Side-chain changes in an antibody Fv designed against a Bacteroidota regulatory protein

The target was a regulatory protein from Bacteroidota, or possibly one domain of it.

Target sequence: MNYRIKEVCRRKGLMMKDLAEKLGMTEVGLSKSLNGNPTVSRLEEIAKVLDVDFMELFEREDGTITCPNCGKKFKMMD

Starting Fv, numbered sequentially along its heavy (H:) and light (L:) chains, with target residues left unprefixed below: VH: EVKLVESGGDLVKPGGSLKLSCAASGFTFSSYIMSWVRQTPDKRLEWVATISKSGSYTYYPDSVKGRFTISRDNAKNTLYLQIDSLKSEDTAIYFCARLGDARDMDYWGQGTSVTVSS VL: DIVMTQSPATLSVTPGDRVSLSCRASQTVDFFAHWYQQKSHESPRLLIKFSSELLSGIPSRFSGSGSGSDFTLSINSVEPEDVGVYYCQNGFSLPITFGGGTKLEIK

The two are predicted to dock like this:
Amino acid sequence: MNYRIKEVCRRKGLMMKDLAEKLGMTEVGLSKSLNGNPTVSRLEEIAKVLDVDFMELFEREDGTITCPNCGKKFKMMD
Amino acid sequence: EVKLVESGGDLVKPGGSLKLSCAASGFTFSSYIMSWVRQTPDKRLEWVATISKSGSYTYYPDSVKGRFTISRDNAKNTLYLQIDSLKSEDTAIYFCARLGDARDMDYWGQGTSVTVSS
Amino acid sequence: DIVMTQSPATLSVTPGDRVSLSCRASQTVDFFAHWYQQKSHESPRLLIKFSSELLSGIPSRFSGSGSGSDFTLSINSVEPEDVGVYYCQNGFSLPITFGGGTKLEIK
């Protein structure tokens, strides 16, 4: 599962280095925490710092997003 | 050789203030996140401050927030810790530490001793 | 806050013994657990970072393992110079926190 963190940063006018600094870590440290299976607590912290909905951090395959309450996929209109 | 040398520790009374310094050499100081960690008489280690590479962001635990101020002068390769409203609980050896990419503290100074006593 | 709990508090061993020191985190720290050795009258020394990465210059008898919330520091054949206090550290989230330490001593 890929996460849209870099894309969300760009939309907020931030670089990944700016996010890392807001979290009190290096870019390498942030990248290590995101490689593979990042924890829910890390992703929640990132969403809070970026001021976005937690679900915006998830990768969209074929324009879908997964509902956290029901597990159903919704197609995004782009 | 990476070297960190703390100074400024002293015997002070409760309610007093003190400023600690850490002179850094042997590495590009401005490229590293820096921290202060203290060791209390019971040998427990307690993180007390972290500062970003540029100095724009600072971080503290609740136990010292509002009383401790970390700062850095990248031109002088020096890290500082201002300690205000000193309490007996602040009695400790204060270490300057360099933070790595995983928030590992790969280099520590020798420490400077702060004693808060009436 | 993530609490790092170390056990045992004191470990008395004979040179040549294989020992394991435990560190448990109250919440996941992923692989962001680090180990320090502090000998009498010295500053802490980083031994292992990121759960298992041995620092340059540290003897190969030291090793680290674990992830998430359960971490182990192992010494496969204790030497007399290994006497000291060993601390684990949460590097995952602020506040940075340390365990209470395990004192290693020779019988």

All structures and binding effects described here were predicted by computation, and none was measured in an experiment.

The first candidate combined H:Ile33Phe, H:Asp106Glu and L:Ser93Thr, and its predicted binding was stronger than that of the starting Fv. In CDR-H1, H:Ile33 had rested against Met25 alone, whereas the phenyl ring lay across Gly24, Met25 and Thr26. A flat ring plausibly suits this target loop because glycine leaves its backbone exposed. L:Thr93 in CDR-L3 grazed Arg42 and Glu45, position H:106 made no lasting contact, and H:Ser54 lost its hydrogen bond to Glu21. The individual contributions could not be separated, and all three mutations were kept in what became the current lead.

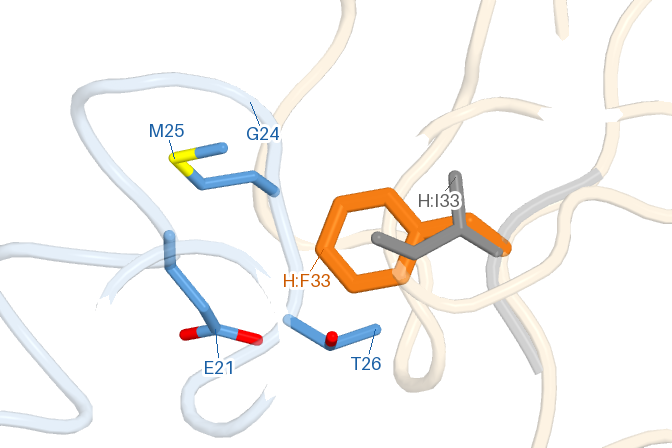
H:Ile33Phe beside Glu21, Gly24, Met25 and Thr26, with the old side chain in gray, the new one in orange and target residues in blue. In every panel, a dashed line is a polar contact in that particular model; some don't hold up in repeat predictions, and the text doesn't count them.

With L:Phe32His, predicted binding was much weaker. The CDR-L1 phenylalanine had packed against Lys32 and Ser33 on a target helix, and the histidine variant could not be placed reliably. A smaller, more polar ring is probably a poor partner for the hydrocarbon stem of a lysine.

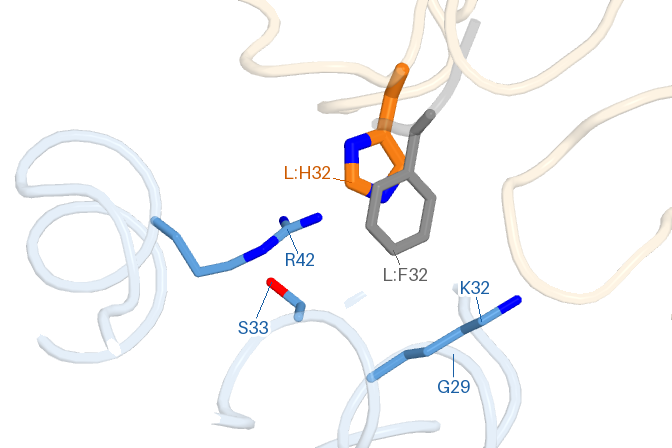
L:Phe32His near Gly29, Lys32, Ser33 and Arg42.

A candidate carrying H:Asp101Gln, L:Thr28His and L:Phe92Ile ranked far lower than the current lead. H:Asp101 in CDR-H3 had hydrogen-bonded to Thr26 and touched Val28. L:Thr28 and L:Phe92 had both leaned on Thr39, and the latter also met Arg42 through packing and a backbone hydrogen bond. No dependable binding mode emerged, and any of these changes could have been responsible.

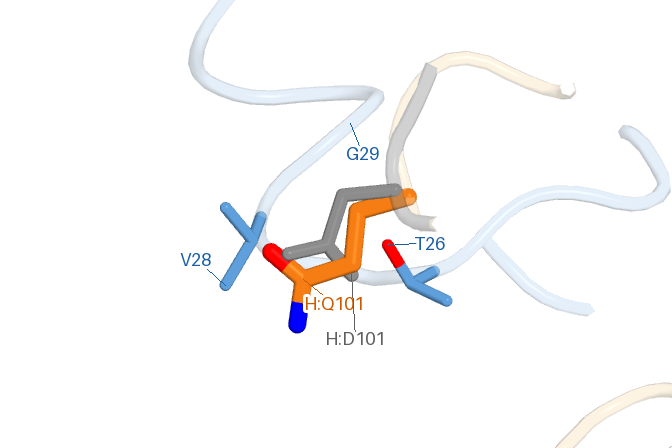
H:Asp101Gln, overlaid on the earlier design's pose, with Thr26, Val28 and Gly29.

The single mutation H:Ser52Asn was expected to enhance affinity. This CDR-H2 serine had only brushed Glu21 in the current lead, but asparagine formed a hydrogen bond to it. The slightly longer side chain apparently brought a donor within reach of the glutamate, and the mutation was carried forward.

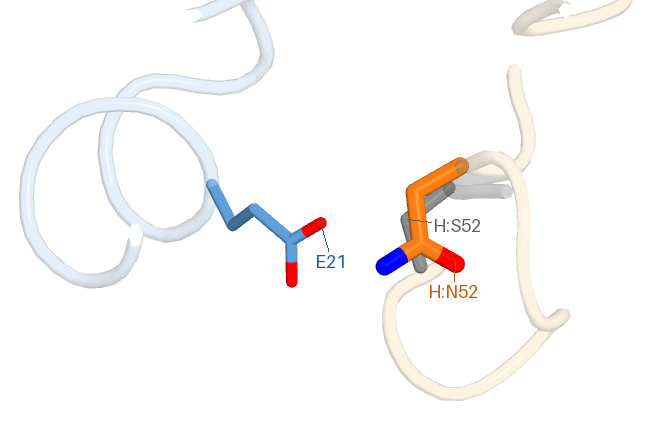
H:Ser52Asn beside Glu21.

Together, H:Tyr57Lys, H:Asp101Gln and L:Asp30Ser were predicted to make the Fv bind far more weakly. They replaced a tyrosine lying against Glu21 and Lys22, the aspartate bonded to Thr26, and a CDR-L1 aspartate resting on Thr39. The new contacts were too uncertain to describe. Suspicion fell on H:Asp101Gln, now shared by two low-ranking candidates, although neither isolated it.

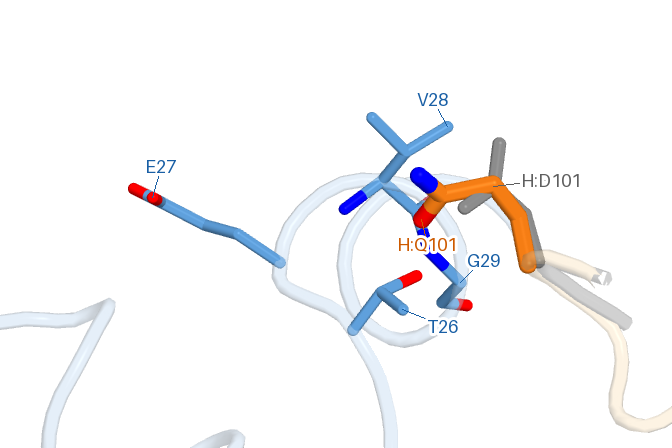
H:Asp101Gln, superimposed on the earlier design's pose, near Thr26, Glu27, Val28 and Gly29.

The combination of H:Tyr57Leu, H:Arg103Lys and L:Leu55Glu ranked higher. Leucine at H:57 kept the packing on Glu21 but gave up Lys22. In CDR-H3, H:Arg103 had hydrogen-bonded to the backbone of Leu23 and Gly24, where a helix ends, while lying close to the positive charge of Arg42. Lysine kept the Leu23 bond and packed on Gly24 without that close approach, which may have eased repulsion. Position L:55 had no lasting contact before or after. Elsewhere, H:Phe33 reached Glu21 and the backbone of H:Asp101 gained hydrogen bonds to Thr26, while L:Phe92 left Thr39. The three mutations entered the current lead as a group.

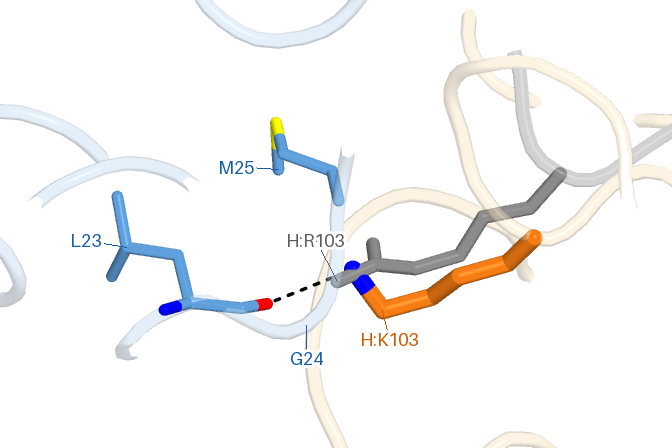
H:Arg103Lys beside Leu23, Gly24 and Met25.

H:Asp101Thr, H:Lys103Pro and L:Phe92Met were jointly expected to reduce affinity sharply. The original residues had engaged Thr26 and Val28, Leu23 and Gly24, and Ser41 and Arg42, respectively, and the variant found no convincing position on the target. Proline cannot supply lysine's hydrogen bond and threonine lacks aspartate's carboxylate, so CDR-H3 may have lost its hold on both ends of the target loop.

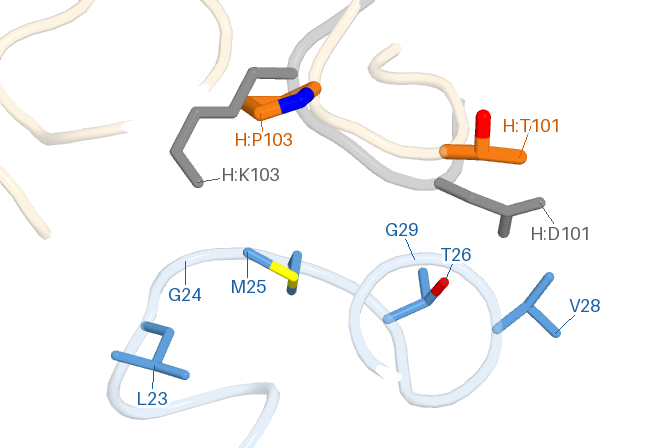
H:Asp101Thr and H:Lys103Pro, laid over the earlier design's pose, with the Leu23 to Thr26 stretch, Val28 and Gly29.

For H:Phe33Tyr with H:Gly100Ser and H:Asp101Glu, predicted binding was much weaker. Each mutation enlarged a residue that had touched Thr26, only lightly in the case of the glycine. Crowding around this threonine was a reasonable explanation, but without a reliable model of the complex it remained a conjecture.

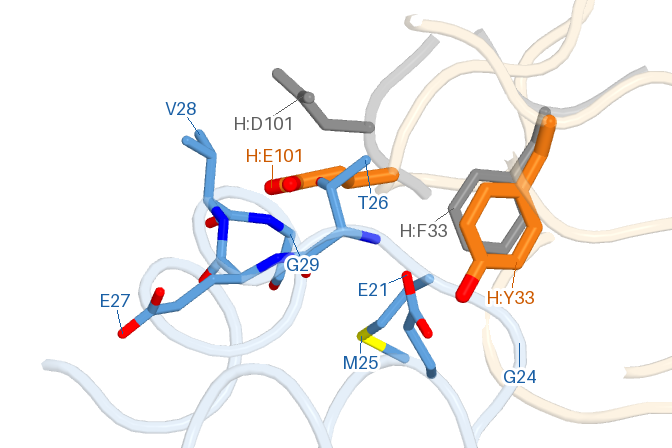
H:Asp101Glu and H:Phe33Tyr, placed on the earlier design's pose, near Glu21 and the Gly24 to Gly29 stretch.

The candidate with H:Phe33Leu, L:Phe32Leu and L:Leu94Phe ranked lower. H:Leu33 retained only Gly24 from the broad patch that phenylalanine had covered, and L:Leu32 left Lys32 and Ser33 to graze Arg42. L:Phe94 packed on Gly24, where leucine had just brushed Leu23, while H:Tyr59 lost Gly24. New contacts from H:Leu57 to Lys22 and from L:Phe31 to Ser33 apparently did not make up for the lost aromatic packing.

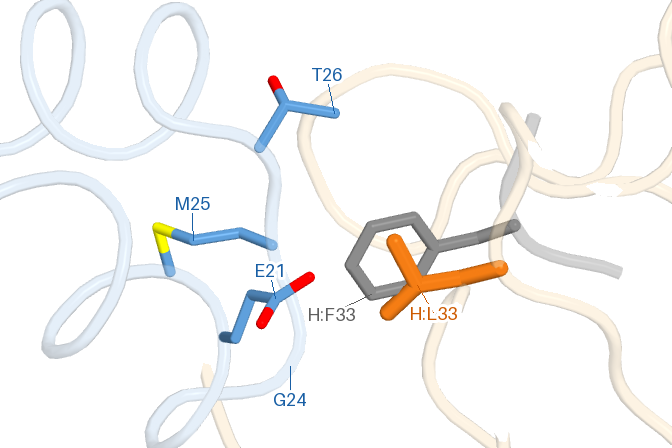
H:Phe33Leu with Glu21, Gly24, Met25 and Thr26.

On its own, H:Asp101Glu was predicted to make the Fv bind more weakly. The residue's backbone still hydrogen-bonded to Thr26 and the Val28 contact survived, but the side-chain hydrogen bond and packing with Thr26 disappeared. Since the charge was unchanged, the extra methylene probably carried the carboxylate out of position.

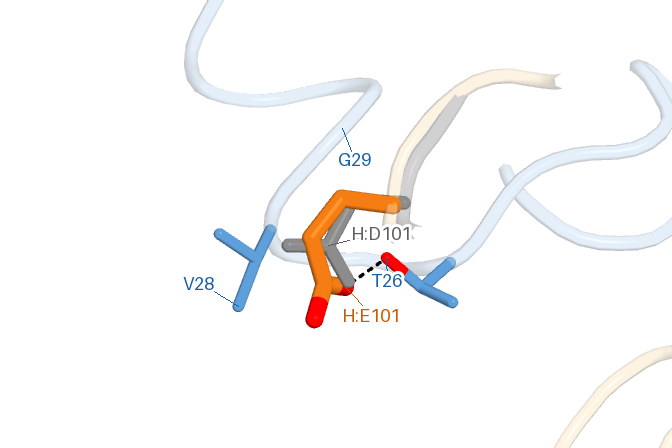
H:Asp101Glu near Thr26, Val28 and Gly29.

H:Tyr59Phe, L:Phe32Met and L:Phe92Asp together left predicted binding about the same. Without its hydroxyl, the ring at H:59 lost a hydrogen bond to the Glu21 backbone, though it stayed on Gly24 and reached Lys22. L:Met32 only skimmed Ser33 and Arg42. L:Asp92 kept the backbone bond to Arg42 and traded packing for a salt bridge to that arginine and a hydrogen bond to Thr39. Nearby, L:Gln27 bonded to Ser41, L:Asp30 left Thr39, and H:Lys103 came close to the like-charged Arg42. Gains and losses may have canceled, and the current lead was retained.

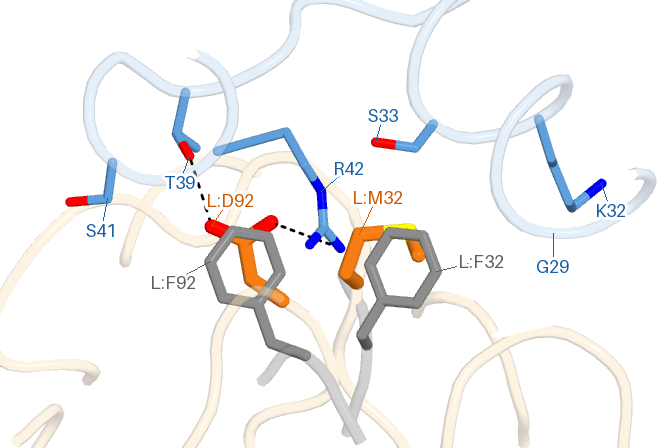
L:Phe92Asp and L:Phe32Met among Gly29, Lys32, Ser33, Thr39, Ser41 and Arg42.

H:Leu57Pro ranked far lower. Proline packed on Glu21 just as leucine had, and that glutamate gained packing from H:Asn52 while losing it from H:Phe33. Such small shifts did not explain so large a drop, although proline's restricted backbone may have strained CDR-H2.

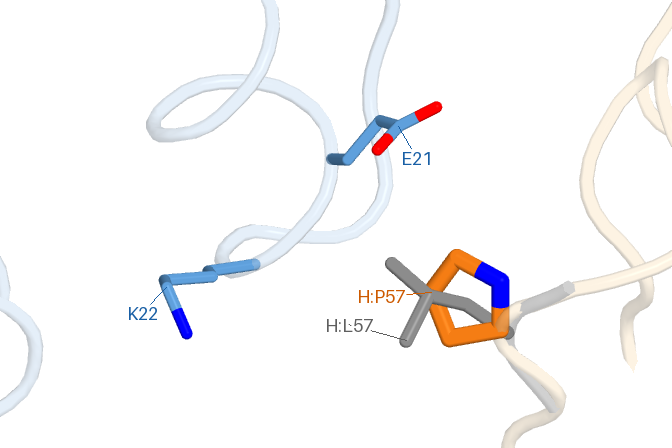
H:Leu57Pro beside Glu21 and Lys22.

Combining L:Val29Ala with the reversions H:Phe33Ile and L:Thr93Ser was expected to reduce affinity. Isoleucine again reached only Met25, and serine merely grazed Glu45, to which L:Thr93 had been hydrogen-bonded in the current lead. Position L:29 made no lasting contact in either form. H:Asn52 also lost its bond to Glu21, and H:Tyr59 shifted its packing from Gly24 to Lys22. The result supported the earlier changes at H:33 and L:93 without distinguishing between them.

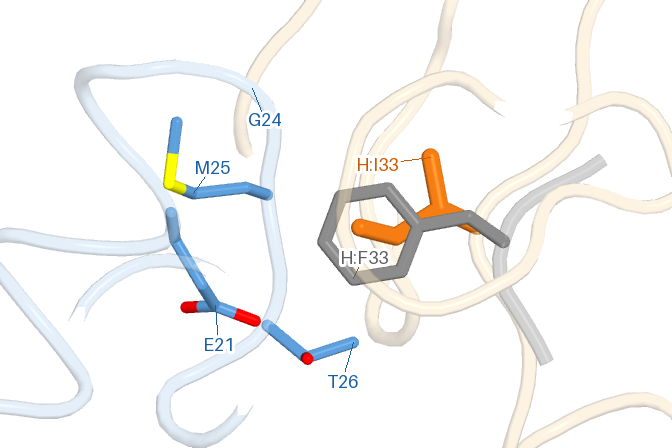
H:Phe33Ile against Glu21, Gly24, Met25 and Thr26.

The Fv bearing L:Asp30Lys was predicted to bind much more weakly, with no well-defined placement on the target. The aspartate's modest packing on Thr39 hardly accounted for this. Charge reversal was a possible cause, since the light chain faced the positive side chains of Lys32 and Arg42.

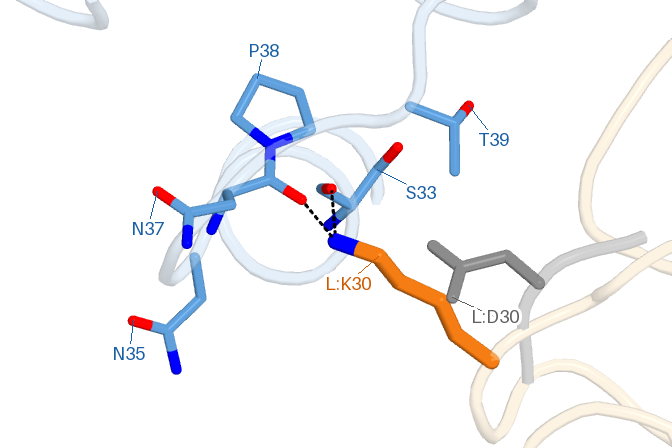
L:Asp30Lys near Ser33, Asn35, Asn37, Pro38 and Thr39.

H:Asn52Arg ranked far lower than the current lead. Arginine might in principle have replaced the hydrogen bond to Glu21 with a salt bridge, but no credible complex was obtained. A site that had accepted serine and favored asparagine probably lacked room for so long a side chain.

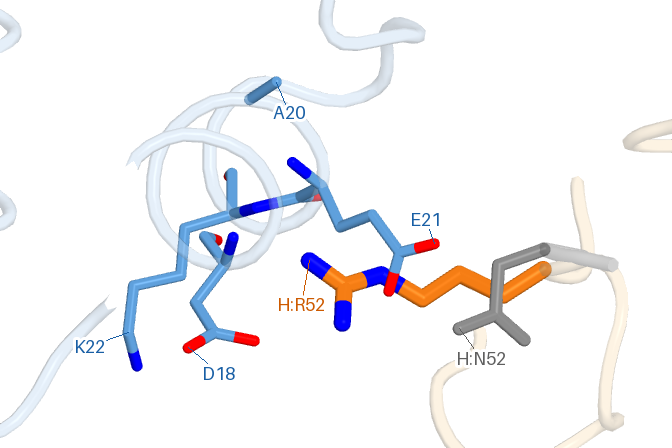
H:Asn52Arg, overlaid on the earlier design's pose, with Asp18, Ala20, Glu21 and Lys22.

The best design overall therefore carried H:Ile33Phe, H:Ser52Asn, H:Tyr57Leu, H:Arg103Lys, H:Asp106Glu, L:Leu55Glu and L:Ser93Thr. Its predicted binding was much stronger than that of the starting Fv, with moderate confidence in the modelled interface.

Its sequence was: VH: EVKLVESGGDLVKPGGSLKLSCAASGFTFSSYFMSWVRQTPDKRLEWVATINKSGSLTYYPDSVKGRFTISRDNAKNTLYLQIDSLKSEDTAIYFCARLGDAKDMEYWGQGTSVTVSS VL: DIVMTQSPATLSVTPGDRVSLSCRASQTVDFFAHWYQQKSHESPRLLIKFSSELESGIPSRFSGSGSGSDFTLSINSVEPEDVGVYYCQNGFTLPITFGGGTKLEIK

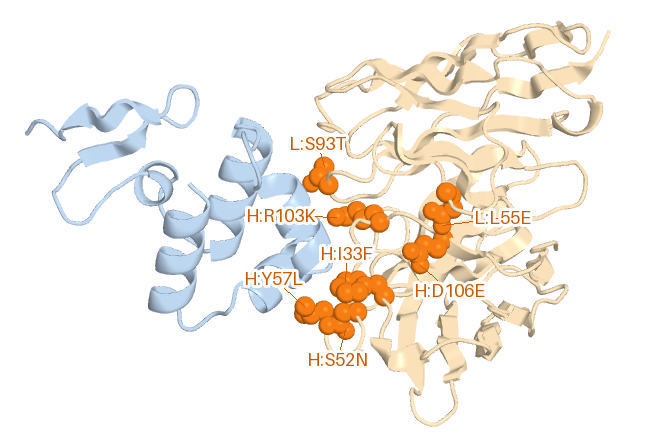
The final complex, with the target in pale blue, the Fv in pale orange and side chains that differ from the start as orange spheres.

On the heavy chain, the predictions favored close complementarity to the target from Glu21 to Val28. This meant a flat hydrophobic ring at H:33 over the Gly24 loop, a short acidic side chain at H:101 for Thr26, and a compact hydrogen-bond donor at H:52 for Glu21. Leucine at H:57, tyrosine at H:59 and lysine at H:103 completed this surface, though none was shown in isolation to be the best choice.

On the light chain, the favored design surrounded Lys32 with phenylalanines at L:31, L:32 and L:50 and a salt bridge from L:Glu53. It also placed L:Asp30 on Thr39 and L:Thr93 on Glu45. Arg42 accepted a backbone hydrogen bond with either phenylalanine or, alongside other changes, aspartate at L:92. The clearest things to avoid, each predicted to weaken binding by itself, were a longer acid at H:101, arginine at H:52, proline at H:57, histidine at L:32 and lysine at L:30.